# A nanobody against Pseudonocardia immunity protein 35

The starting design was a nanobody (VHH) directed at immunity protein 35 of a Pseudonocardia polymorphic toxin system. All structures and binding outcomes here were computed, with no experimental measurement behind them.

Target: MSRTEVRRDDGELIGFVEPAPDGGGWRALAVFGAELATAPDRDSAIAEVRAAGLGVLAERWWYRDGEEWLPAAILEAAPGRVVAVVGDAAQFVGVIGNPDVAIPLTLTGPDAAALRRRAV

Starting nanobody: QVQLVESGGGSVQPGGSLRLSCVVSGYGFYIVAAGWFRQVPGKGLEWVSGIYWNIELTYYADSVKGRFTISQDNAKNTVYLQMNSLKPEDTAMYYCAADVFTDDSLRAHDYWGKGTQVTVSS

Co-folded model of the target and the binder:
Amino acid sequence: MSRTEVRRDDGELIGFVEPAPDGGGWRALAVFGAELATAPDRDSAIAEVRAAGLGVLAERWWYRDGEEWLPAAILEAAPGRVVAVVGDAAQFVGVIGNPDVAIPLTLTGPDAAALRRRAV
Amino acid sequence: QVQLVESGGGSVQPGGSLRLSCVVSGYGFYIVAAGWFRQVPGKGLEWVSGIYWNIELTYYADSVKGRFTISQDNAKNTVYLQMNSLKPEDTAMYYCAADVFTDDSLRAHDYWGKGTQVTVSS
């Protein structure tokens, strides 16, 4: 396993870095495993994770549903897991901890890693 | 500590308008979502409207669709509720709530204001 934890000066886990699969650089990853950026070397990837920090969790994310990209808001993150509300769902009618009107998704492993900061 | 403060409530005649504001203040926080709830004395809380901050998706209860508009100002950490064509049935205490990440947590937590009164009567 080549994934290295990235922490703030206070010890808080803020993400990971790992070599790119094609050998052409490094990946900067969020805590839940989704890609933040690619970089030419390890120190540059660490810098990308530090620049993103934990504030990246509150940004707009995108969830791939078949061939469609849906906006997503993260509520909770952990290594290999993320809880998010996905927009445009027909049954979503509320916000803010109301399970009767907004039902978050729990994504794990590859599904968590598949969230993106930008729709492609 | 994150705090929410509502303002803009008051008394108005039917057909009138009011604009509610909710300011989120504190250190090291990032707003994920915000919304408005209301409560008539002796009744439960009713969800009114919500907005996902950086998604810019907005949602409304059926009873207020077309009359109320939720919006946000990122620079001021403020959420608004523009209430038009007000009816006596809109009389309630209006509460702001927000889901917020802080710098020391991987989980968003919800915070609530103390409420602002809206009274619609002749």

Residues are numbered sequentially along each chain, without an antibody numbering scheme. The binder's CDR3 lay along the target's Ile74–Ala77 strand, with Leu106 and Ala108 making backbone hydrogen bonds to it and Phe101 packing between strand and helix. CDR2 met target Arg60, CDR1 rested on target Gly55 and Ala58, and framework Trp47 touched target Gly94.

## The CDR loops at Arg60 and the target strand

Introducing Y52W+I55E gave tighter predicted binding, and both mutations were kept. In CDR2, Tyr52 had packed on target Ala73, Val85, Phe92 and Val95, whereas Trp52 lay against Arg60, Ala72 and Ala73. Ile55 had packed on target Arg60 and Pro71; Glu55 stayed on Arg60 and added a salt bridge. A broad ring and a carboxylate both plausibly suit arginine, though their contributions were not separated.

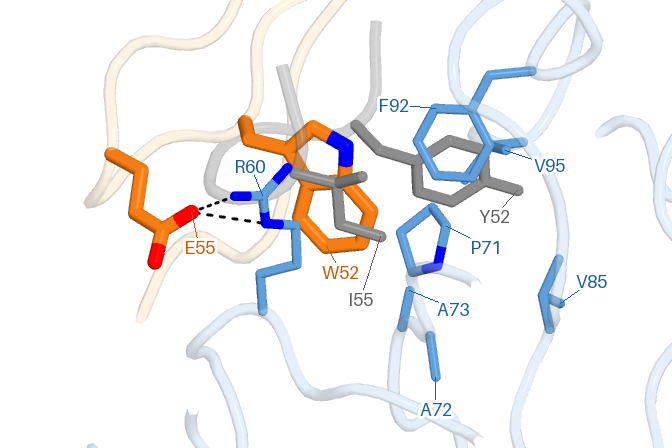
Y52W+I55E near target Arg60, Ala72 and Ala73, with old side chains in gray, new ones in orange and target residues in blue. Throughout, dashed lines are the polar contacts of just the one model drawn; a bond that most other predictions lack is treated as absent in the text.

Predicted binding worsened with E55D+F101W+L106V. The shorter Asp55 kept the salt bridge to target Arg60 but lost the packing. In CDR3, Trp101 retained the phenylalanine's contacts and added hydrogen bonds to the backbone of target Leu57 and Ile74, while Val106 kept its backbone bond to target Ala77 but no longer packed on that residue or Leu54. No single mutation could be blamed.

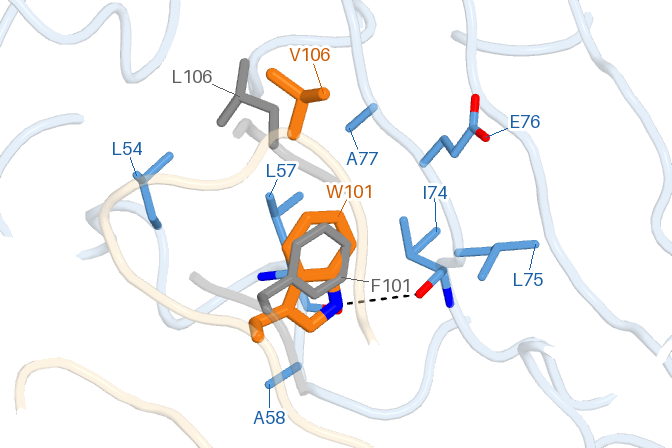
F101W and L106V beside target Leu54, Leu57 and Ile74–Ala77.

G28P+Y59N+D99I was predicted to bind better than the best design so far and was carried forward. CDR1 position 28 made no steady contact before or after. In CDR2, Tyr59 had grazed target Arg60, and Asn59 grazed Asp88 and Ala90 instead. CDR3 Ile99 packed on target Ile96, as the aspartate had. Removing a charge from this nonpolar contact may have helped, though it was not tested alone.

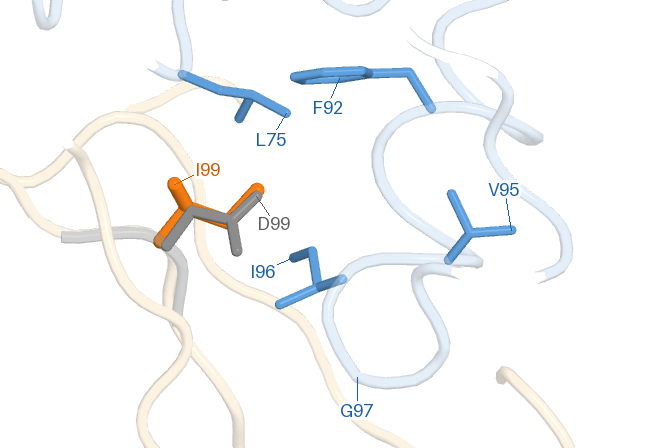
D99I with target Leu75, Phe92 and Val95–Gly97.

For N54D, the computed verdict was neutral, and the binder kept Asn54. The asparagine had only brushed target Ala58 and Glu59, while the aspartate formed a salt bridge with Arg60. With binder Glu55 already paired to that arginine, another acid perhaps had little to add.

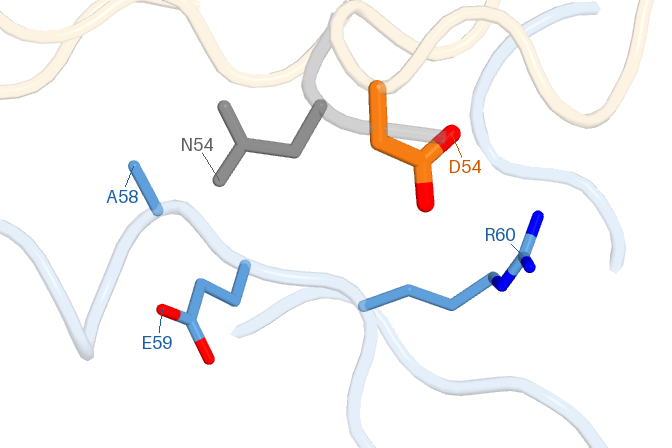
N54D next to target Ala58, Glu59 and Arg60.

Taken as a pair, F101W+S105N appeared to disfavor binding strongly in the prediction. Trp101 again added backbone hydrogen bonds to target Leu57 and Ile74 and reached Glu76. Asn105 lost the serine's faint touch on target Leu54, and binder Tyr30 also came off that leucine. Both tryptophan mutants had now fared poorly, hinting that this site resists a larger, more polar ring.

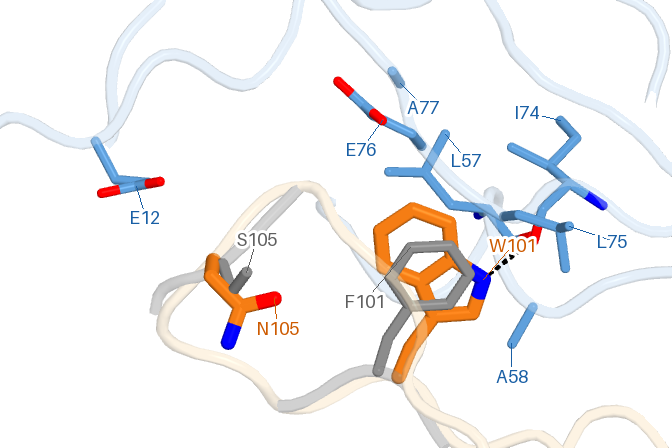
F101W+S105N with target Leu57, Ala58 and Ile74–Ala77.

## CDR2 and the nearby framework

L57H strengthened the modelled interaction and was retained. The binder's Leu57 had scarcely reached target Arg60, but His57 packed against it. A flat, polar ring probably suits the guanidinium group better than an aliphatic branch does. The gain came even though binder Arg107 lost its packing on target Glu76.

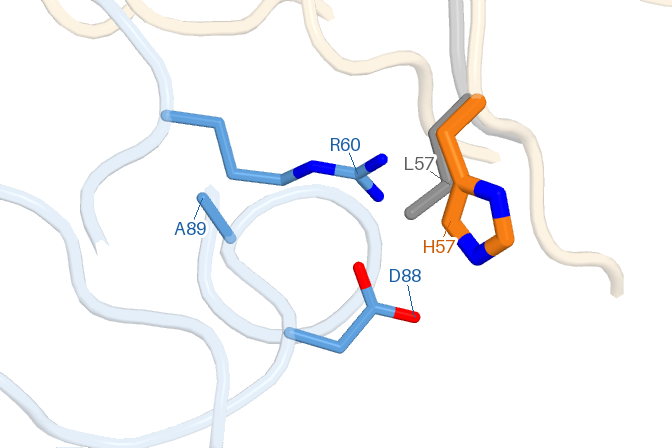
L57H near target Arg60, Asp88 and Ala89.

Adding G35P+E55Q loosened predicted binding. At the end of CDR1, Pro35 packed on target Val93, which the glycine had only skimmed. Gln55 still lay on target Arg60 but had no salt bridge, and binder Asp110 lost hydrogen bonds to the backbone of target Val95 and Ile96. Either the missing charge or proline's backbone constraint could have been responsible.

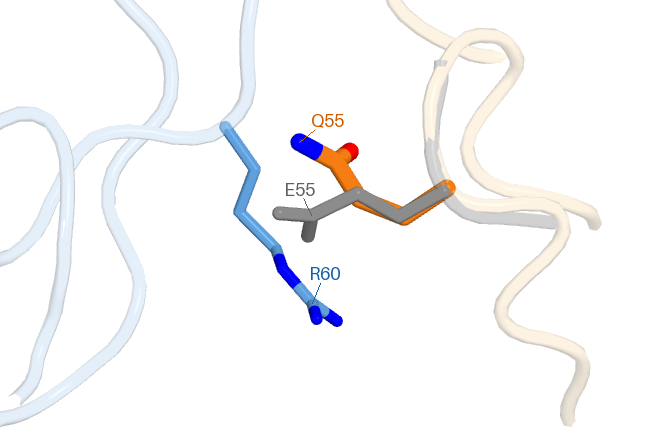
E55Q beside target Arg60.

With G50V, predicted binding fell sharply. Gly50, at the base of CDR2, had lightly touched target Ala90, and the valine made only marginal contact with Ala89 and Phe92. Around it, binder Ala33 left target Ala89, Trp47 lost its hydrogen bond to the Ala90 backbone, and Trp52 lost its bond to Asp88. The absence of a side chain seemed to let these neighbors settle against the target.

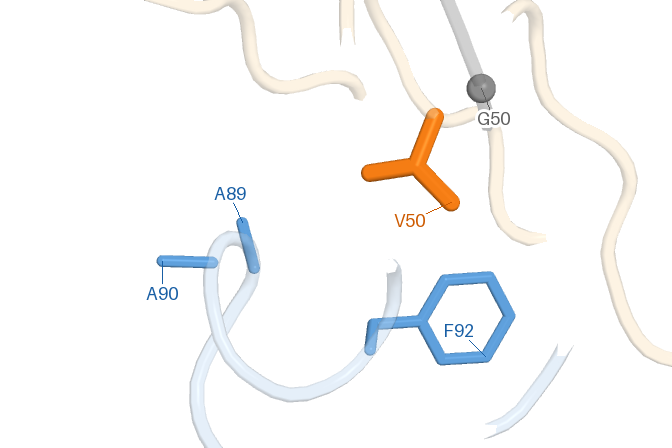
G50V facing target Ala89, Ala90 and Phe92.

## CDR3 between the strand and the Ile96 loop

The calculation placed T102S+H109F above the best design so far, and both mutations stayed. Position 102 had no steady target contact in either form, and position 109 remained at the fringe of target Ile96. Elsewhere, binder His57 gained a hydrogen bond to target Arg60 and Asn54 packed on Glu59, while Arg107 traded a salt bridge with Glu76 for packing. The mutated residues' own contacts did not explain the gain.

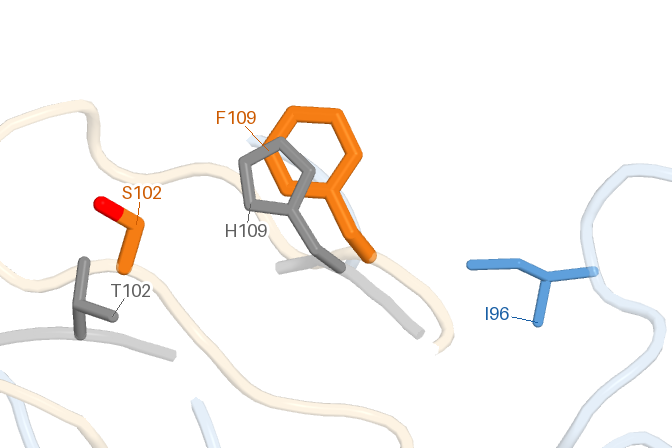
T102S+H109F with target Ile96.

For F101Y, the predicted verdict was strongly unfavorable. Phe101 had packed on target Leu57, Ile74 and Leu75. Tyrosine kept these contacts, added Ala58, and hydrogen-bonded to the backbone of Ile74, Leu75 and Glu76, but binder Ala33 and Trp47 lost contacts with target Ala89–Gln91. Accommodating a larger ring with a polar group may have disturbed the wider fit, which would agree with the tryptophan mutants.

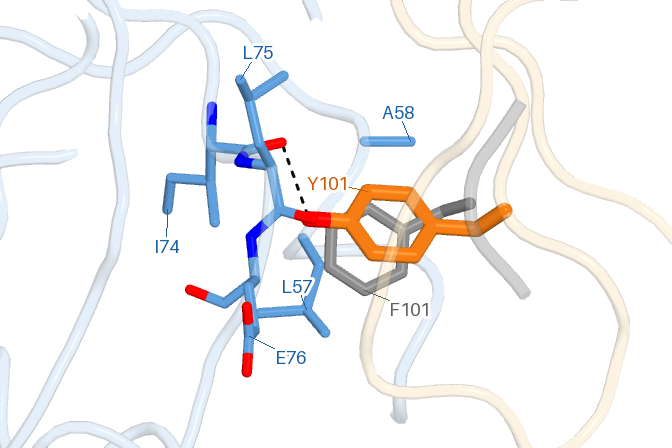
F101Y among target Leu57, Ala58 and Ile74–Glu76.

Together, I99L+L106V appeared highly detrimental to predicted binding. Ile99 by now packed on target Phe92, Val93 and Ile96; leucine kept Ile96 but exchanged the other two for Leu75. Binder Trp112 also lost its hydrogen bond to the target Gly94 backbone. Val106 this time retained the leucine's contacts and added target Leu57. The altered shape at position 99 was therefore a plausible cause, although both Val106 mutants had done poorly.

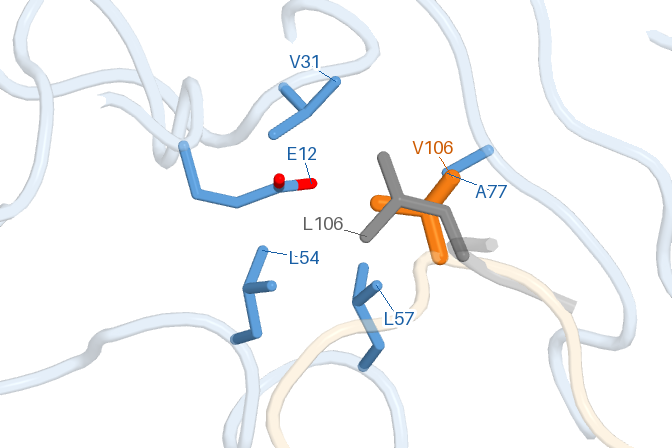
L106V with target Val31, Leu54, Leu57 and Ala77.

## CDR1 and CDR2 along the target helices

G50I+I51M weakened the modelled interaction. Ile50 packed on target Ala89 and Phe92, more contact than glycine had made, while Met51 gave up the isoleucine's slight touch on Ala90. As with valine at position 50, binder Ala33 left target Ala89 and Trp47 lost its bond to the Ala90 backbone. New packing apparently did not repay that disruption, though the penalty was smaller than for G50V.

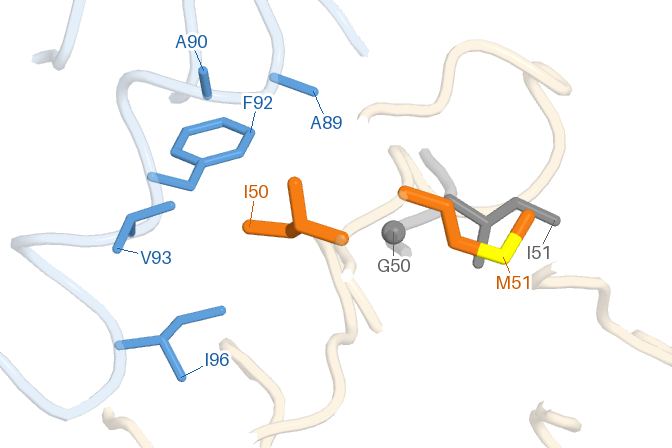
G50I+I51M beside target Ala89, Ala90, Phe92 and Val93.

Introducing Y30R led to looser predicted binding. In CDR1, arginine preserved the tyrosine's packing on target Leu54 and Gly55 and added a hydrogen bond to the Leu54 backbone. However, the salt bridge to target Arg8 passed from binder Asp103 to Asp104, which also sat near the like-charged target Asp10. That repulsion, or the loss of an aromatic face against the helix, may have outweighed the new bond.

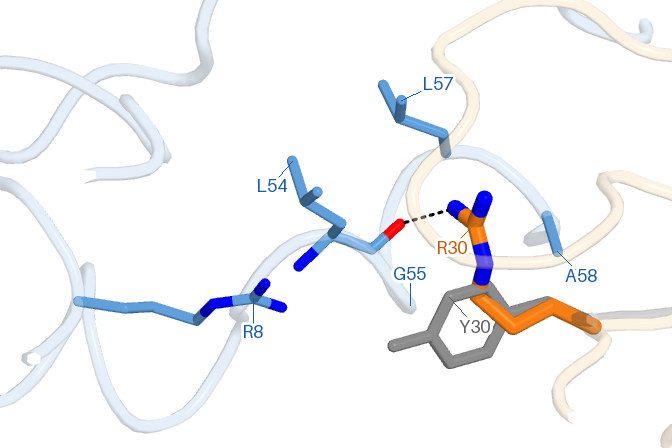
Y30R near target Arg8, Leu54 and Gly55.

## The CDR2 and CDR3 edges

Predicted binding dropped steeply with E55I+F109K, and the nanobody shifted on the target. Ile55 packed on target Arg60 without the glutamate's salt bridge, and Lys109 lost the phenylalanine's slight contact with Ile96. Binder Trp47 again lost its bond to the target Ala90 backbone. The result fitted a preference for glutamate at position 55, but the new lysine could also have contributed.

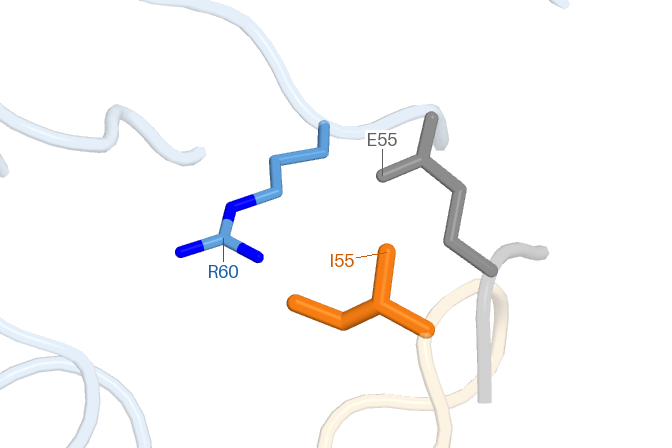
E55I against target Arg60.

H57L+N59Y+D103L was predicted to bind far more weakly than the best design so far. The binder's Leu57 gave up histidine's packing and hydrogen bond with target Arg60. Tyr59 kept the asparagine's bond to target Asp88 and packed more widely, but binder Trp47 lost its hold on Ala90. Leu103 exchanged the salt bridge to target Arg8 for packing on Leu54. The earlier gain from L57H alone suggested that reversing it explained part of the loss.

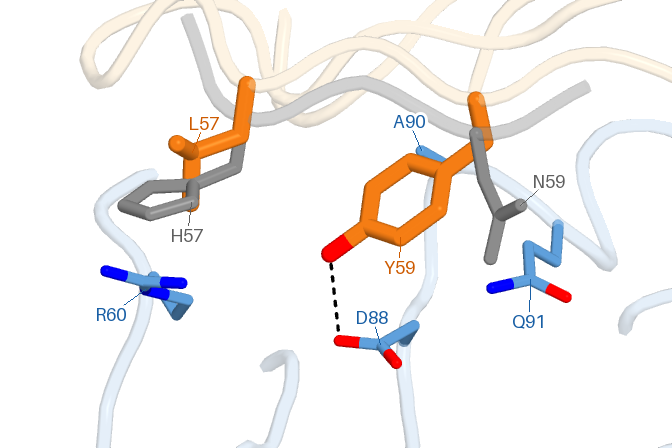
H57L and N59Y with target Arg60, Asp88, Ala90 and Gln91.

## What the target wants

The best design overall carried G28P+Y52W+I55E+L57H+Y59N+D99I+T102S+H109F. It was predicted to bind far better than the start, with a confidently modelled interface.

Final nanobody: QVQLVESGGGSVQPGGSLRLSCVVSGYPFYIVAAGWFRQVPGKGLEWVSGIWWNEEHTNYADSVKGRFTISQDNAKNTVYLQMNSLKPEDTAMYYCAAIVFSDDSLRAFDYWGKGTQVTVSS

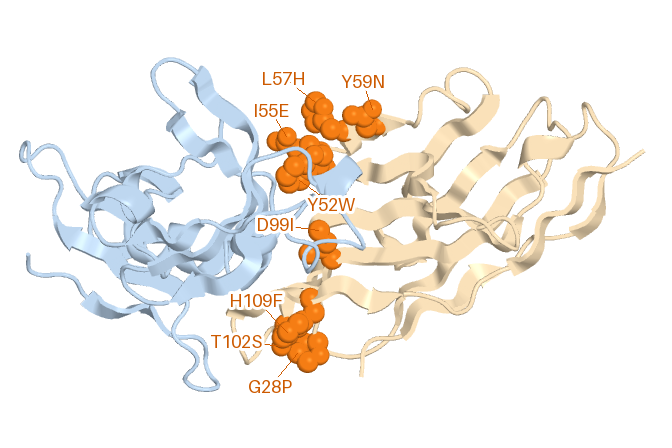
The final complex, with the target in pale blue, the binder in pale orange and side chains that differ from the start as orange spheres.

The predictions favor surrounding target Arg60 with a broad aromatic at binder position 52, glutamate at 55 and histidine at 57; a further acid at 54 brought no benefit. Along the target strand, they favor Phe101 and Leu106, with backbone hydrogen bonds from binder positions 106 and 108. Binder Ile99 suits the nonpolar patch of target Phe92, Val93 and Ile96, while Tyr30 covers target Leu54 and Asp103 pairs with Arg8. Glycine at binder position 50 appears to let Ala33, Trp47 and Trp52 engage target Asp88–Gln91.

The changes to avoid, on these predictions, are a branched side chain at binder position 50, a larger or more polar ring at 101, arginine at 30 and probably loss of the charge at 55. Several mutants gained a hydrogen bond yet were predicted to bind worse, so a new contact is best judged alongside what it displaces.